Scientist: The target is bacterial RNA polymerase subunit sigma-54: MRIPLEVTFRHMEPSAAAEARIAEKVAKLEQFFSQLTRCHVIVEAPHEHNRQGKLFQVSIDLTVPGGELLVTRGHNHQSHAHEDLYVAIRDAFDAAKRRLEDYARQQRGDVKQHAQPQVGARVDELEPE

The starting antibody Fv, numbered sequentially along each chain, is: VH: EVKLEESGGGLVQPGGSMKLSCAASGFSHALEYPDWVRQSPEKGLEWVAEITYRIDGTAIHYAESVKGRFTVSRDDSKSSVYLQMNSLRAEDTGIYYCSGKTPRYWGQGTLVTVSA VL: QVVLTQSPGIMSASPGEKVTITCSASSSVYSVYWFQQKPGTSPKLWIYSTSKLASGVPARFRGSGSGTSYSLTISRMEAEDAATYYCQQNQSPPSTFGGGTKLEIK

All structures and binding outcomes here are predictions, untested by experiment.

What does heavy-chain F27Y/H29N/D56S do?

Colleague: In CDR-H1, Phe27 rests on target Glu68, and His29 on Leu70 and Gly120. CDR-H2 Asp56 meets target Gln52 and Leu55. Predicted affinity decreases sharply. No reliable binding mode emerges, so the cause is unclear and the starting design remains the parent.

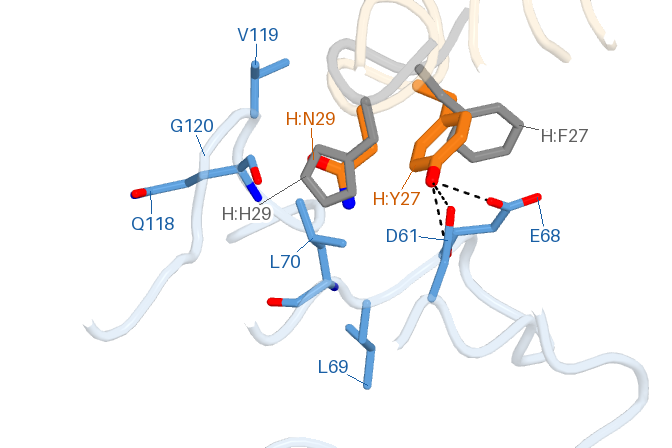
Heavy-chain F27Y/H29N near target Glu68, Leu70 and Gly120, with old side chains gray, new ones orange and target residues blue. Here and below, any dashes link polar atoms that lie close in one sampled model; the discussion ignores those that don't recur across predictions.

Scientist: And heavy-chain H29G alone?

Colleague: Besides its packing, His29 hydrogen-bonds to the target's Gly120 backbone. Removing it is expected to help. Glycine only grazes target Leu70, but heavy-chain Phe27 gains Asp61, Leu70 and Gly120 on the target, perhaps because the loop has more room to settle. This becomes the parent.

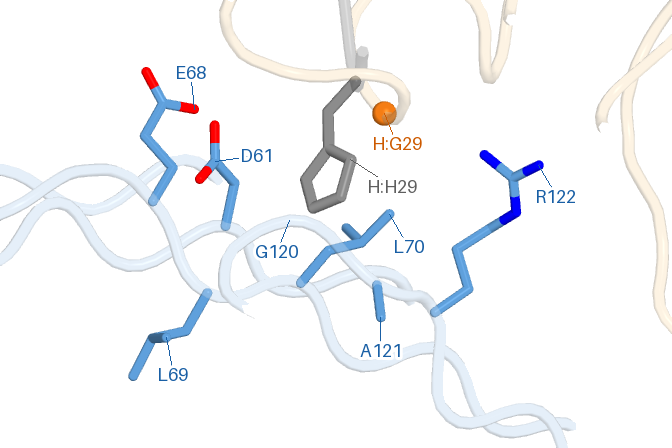
Heavy-chain H29G near target Leu70 and Gly120.

Scientist: What about heavy-chain S28T/R54Y/I55V/K101Q?

Colleague: Ser28 bonds to the target's Gly120 backbone, and Ile55 lies against its Thr72 and Arg73. Arg54 and CDR-H3 Lys101 form salt bridges with target Glu44 and Asp61, respectively.

Predicted affinity increases, and all four carry forward. The antibody repositions: Thr28 pairs backbone to backbone with target Glu68 and Leu70. Tyr54 hydrogen-bonds to target Glu44, Val55 fits against Leu55, Arg73 and Gly74, and Gln101 touches Ile42. Pairing with the target's strand may outweigh the lost salt bridges, though no mutation is isolated.

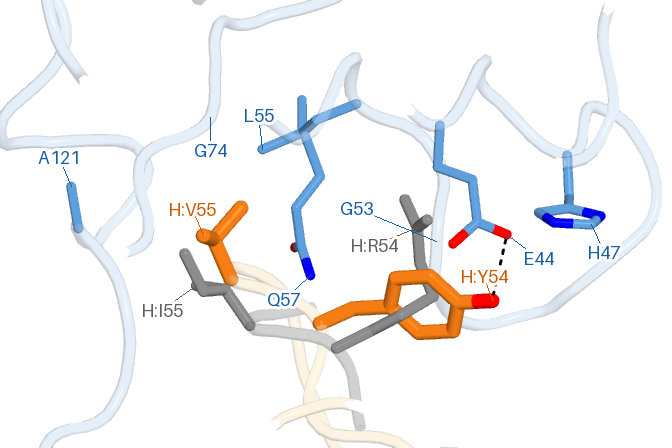
Heavy-chain R54Y/I55V near target Glu44, Leu55 and Gln57.

Scientist: How does heavy-chain L31F/G57K with light-chain Q91P fare?

Colleague: The original residues only brush the target, at Leu70, Gln52 and Arg10 to Met12, respectively. The combination is expected to hurt. Pro91 gains a backbone bond to target Arg10, but Phe31 and Lys57 add little. Heavy-chain Tyr54 loses its bond to target Glu44, a possible cost. The parent stays.

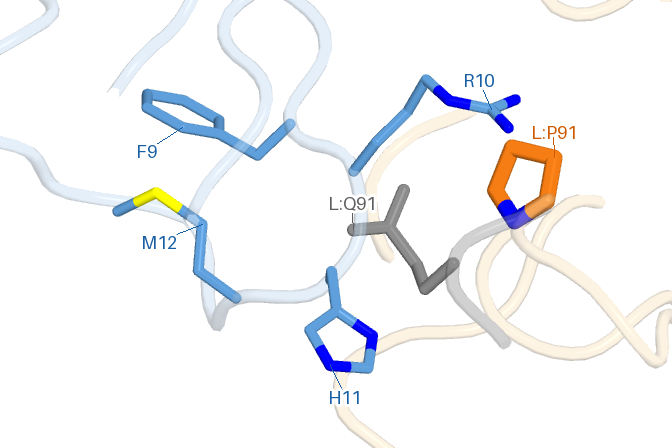
Light-chain Q91P beside target Arg10 and His11.

Scientist: And heavy-chain T28R/Y53V/V55L/R104K?

Colleague: Thr28 supplies the strand pairing, Tyr53 and Val55 make backbone bonds to target Gln57, and CDR-H3 Arg104 forms a salt bridge with target Glu6. Predicted affinity decreases greatly, so none is kept. Lys104 reaches target Asp61 and Leu55 of the heavy chain retains its bond, but Val53 loses its own. The antibody shifts and CDR-H1 unpairs from the target's strand, which may explain the drop.

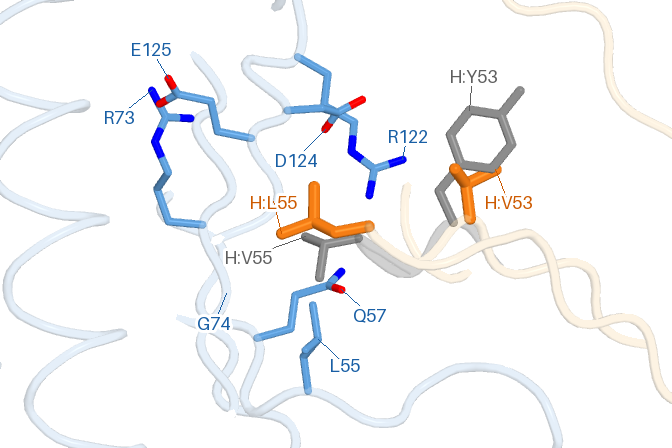
Heavy-chain Y53V/V55L near target Leu55, Gln57 and Arg73.

Scientist: What about heavy-chain G26H/T28Y with light-chain Y33T?

Colleague: Gly26 and Thr28 both pair with the target's Glu68 backbone, while CDR-L1 Tyr33 contacts target Thr8 and Phe9. This is expected to hurt badly and is dropped. There is no dependable complex to inspect, but crowding the paired loop or losing Tyr33's ring could contribute.

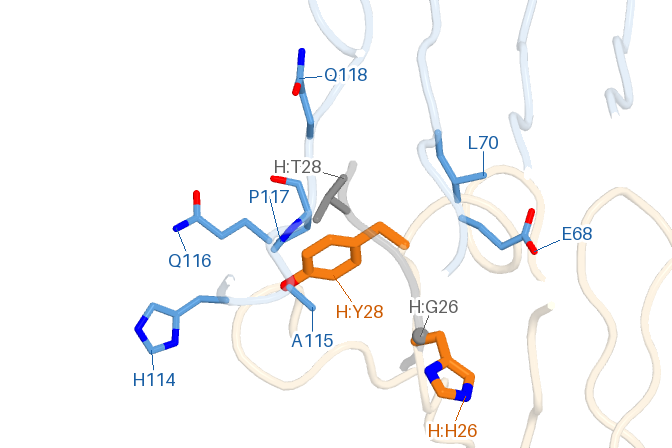
Heavy-chain G26H/T28Y overlaid on the parent's pose near target Glu68 and Leu70.

Scientist: What does heavy-chain G29T do?

Colleague: Gly29 lightly touches target Leu70, Arg99 and Gln118. Predicted affinity decreases steeply, with no convincing docking, so glycine stays. Since it also outperforms histidine, this spot probably favors minimal bulk or glycine's backbone freedom.

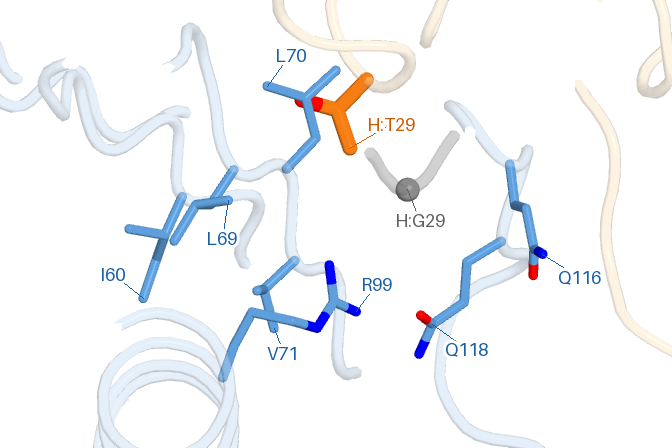
Heavy-chain G29T overlaid on the parent's pose near target Leu70, Arg99 and Gln118.

Scientist: And heavy-chain T58I?

Colleague: Thr58, in CDR-H2, just skims target Gln52. The mutation is expected to hurt considerably and is discarded. Ile58 makes no lasting contact, yet the antibody moves, and heavy-chain Gly26 and Thr28 unpair from target Glu68. Local contacts don't explain this; threonine may support the loop's shape.

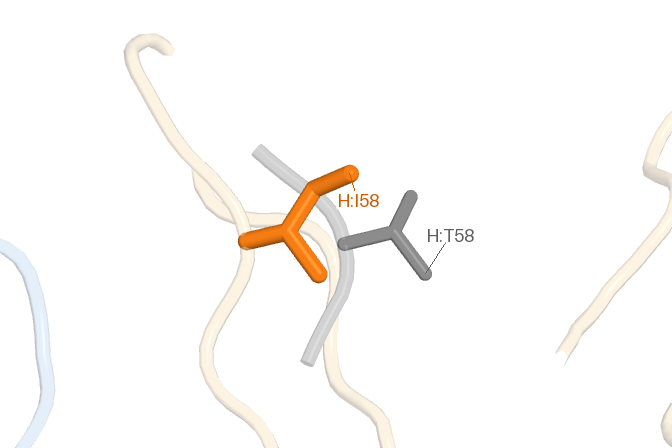
Heavy-chain T58I, with no target residue near enough to draw.

Scientist: How about heavy-chain T28Y/E32D with light-chain Y48V/S55N?

Colleague: Thr28 pairs with the strand, and Glu32 hydrogen-bonds to target Thr72. Framework Tyr48 covers target Glu6 to Thr8, and CDR-L2 Ser55 makes a backbone bond to Glu6. A large decrease in affinity is predicted, leaving the parent unchanged. The binding mode is uncertain. Disturbing both chains' strand contacts could be responsible, but the effects can't be separated.

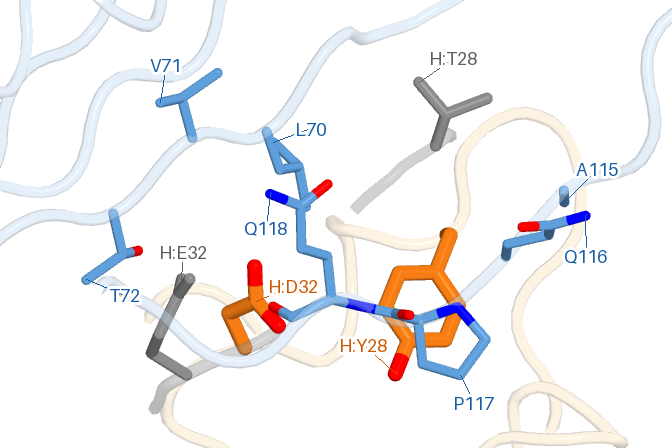
Heavy-chain T28Y/E32D overlaid on the parent's pose near target Leu70 and Thr72.

Scientist: What does light-chain N90D do?

Colleague: Asn90, in CDR-L3, has only a glancing contact with target Arg10. Predicted affinity decreases, so asparagine stays. Asp90 does form a salt bridge with Arg10, but heavy-chain Thr102 loses target Ile42 and light-chain Tyr48 loses target Thr8. The charge pair may not repay the lost packing and the cost of shedding water.

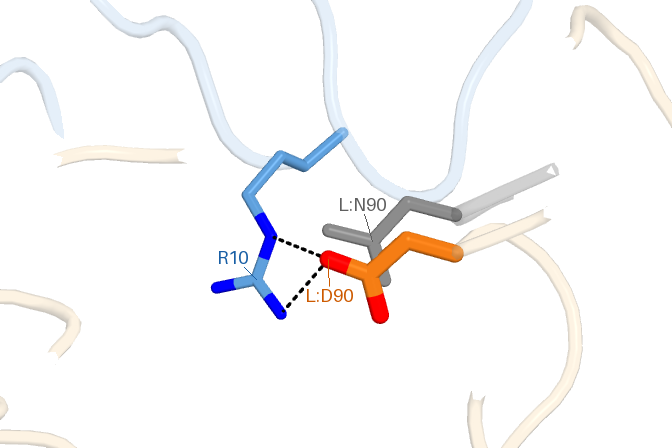
Light-chain N90D beside target Arg10.

Scientist: And heavy-chain Y53E/T102V/R104F?

Colleague: Tyr53 bonds to target Gln57, and Thr102 sits against target Arg10 and Ile42. Arg104 pairs with target Glu6 and touches His40, but lies near the like-charged Arg38. The variant is expected to hurt and is set aside. Phe104 rests on target Glu6 and His40, while Glu53 loses the backbone bond. Val102 and heavy-chain Gln101 both lose target Ile42, plausibly loosening the interface.

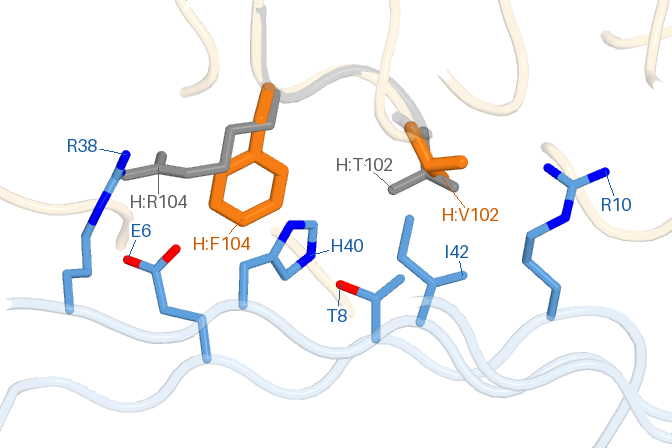
Heavy-chain T102V/R104F near target Glu6, Arg10, His40 and Ile42.

Scientist: What about heavy-chain E32P/R104F with light-chain S55Y?

Colleague: Glu32 bonds to target Thr72, Arg104 sits by target Glu6, Arg38 and His40, and Ser55's backbone bonds to Glu6. Predicted affinity increases, making this the parent. Pro32 settles on target Ser59 and Phe104 on His40. Tyr55 keeps the backbone bond and adds packing on target Pro4 and Arg38. Replacing repulsion near Arg38 with aromatic contact may help, but R104F also appears in the preceding variant, so it can't take the credit alone.

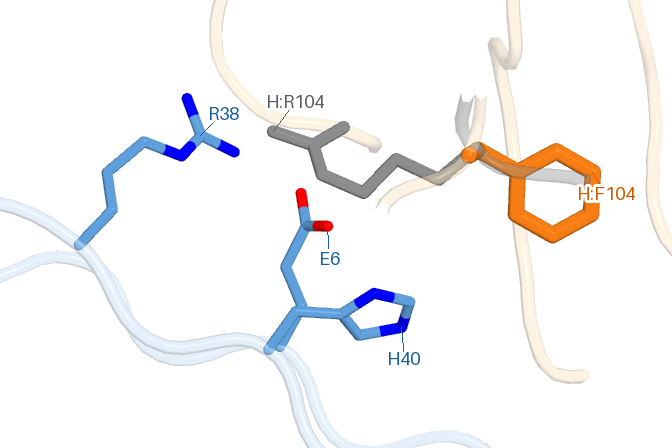
Heavy-chain R104F near target Glu6, Arg38 and His40.

Scientist: How does heavy-chain T28R/A30S with light-chain N90R fare?

Colleague: Thr28 now hydrogen-bonds to target Arg99 as well as pairing with the strand. Ala30 grazes target Leu70, and Asn90 grazes target Arg10 and His11. These mutations are expected to hurt severely and aren't kept. No trustworthy complex forms. Placing arginines near target Arg99 and Arg10 may introduce repulsion.

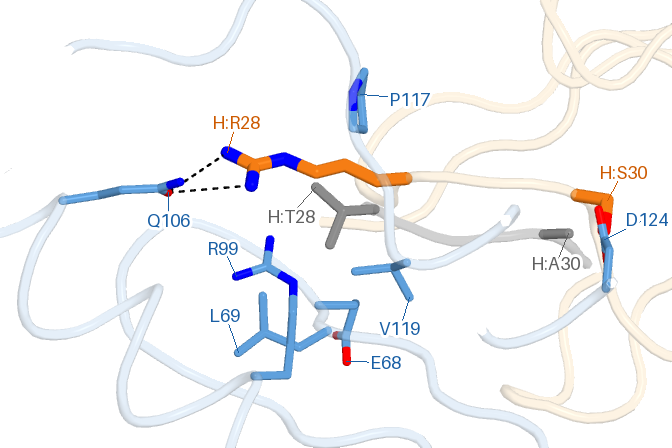
Heavy-chain T28R/A30S near target Glu68, Leu69 and Arg99.

Scientist: And heavy-chain T28R/Y53F with light-chain S49F?

Colleague: Thr28 has those same bonds, Tyr53 contacts target Gln57 and Thr72, and CDR-L2 Ser49 brushes target Val7 to Phe9 and Pro14. Predicted affinity decreases, so the parent stands. Phe53 preserves its contacts, and Phe49 lies against target Thr8, Phe9 and Pro14. Arg28 keeps the strand pairing and reaches target Gln106, but loses the bonds to Arg99, which may matter more.

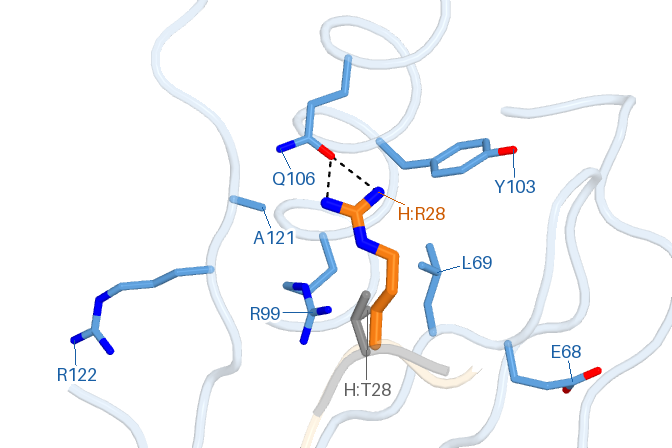
Heavy-chain T28R near target Glu68, Arg99 and Gln106.

Scientist: Which design is best overall?

Colleague: The one with heavy-chain S28T/H29G/E32P/R54Y/I55V/K101Q/R104F and light-chain S55Y. Its modelled interface is confident, and its predicted affinity is far above the start: VH: EVKLEESGGGLVQPGGSMKLSCAASGFTGALPYPDWVRQSPEKGLEWVAEITYYVDGTAIHYAESVKGRFTVSRDDSKSSVYLQMNSLRAEDTGIYYCSGQTPFYWGQGTLVTVSA VL: QVVLTQSPGIMSASPGEKVTITCSASSSVYSVYWFQQKPGTSPKLWIYSTSKLAYGVPARFRGSGSGTSYSLTISRMEAEDAATYYCQQNQSPPSTFGGGTKLEIK

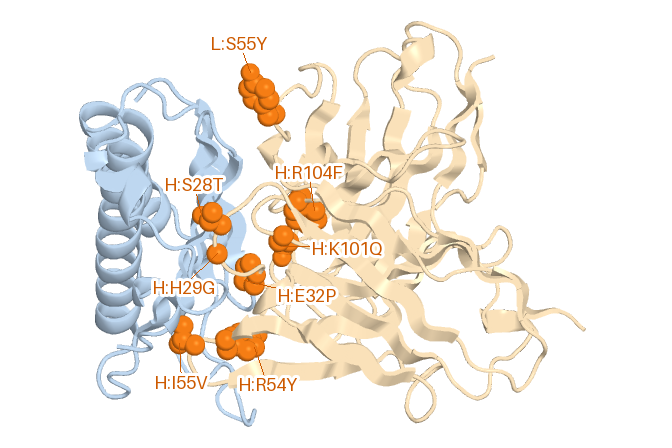
The final complex, with the target pale blue, the antibody pale orange and mutated side chains as orange spheres.

Scientist: What does this target want from a binder?

Colleague: The predictions favor backbone pairing with target Glu68 and Leu70 through a compact CDR-H1: heavy-chain Gly26, Gly29 and Thr28, which also bonds to target Arg99. In CDR-H2, they favor Tyr53 and Val55 making backbone bonds to target Gln57, Tyr54 bonding to target Glu44, and threonine at 58.

Uncharged heavy-chain Tyr33, Gln101 and Thr102 cover target Ile42, while aromatic Phe104 meets His40. Light-chain Tyr48 and Tyr55 cover the target around Glu6, and light-chain Lys52 pairs with target Glu19.

The predictions disfavor side chains at heavy-chain 29, charge at light-chain 90 and salt bridges gained at the expense of packing. Bulk at heavy-chain 28 also looks unfavorable, although it only ever appears alongside other mutations.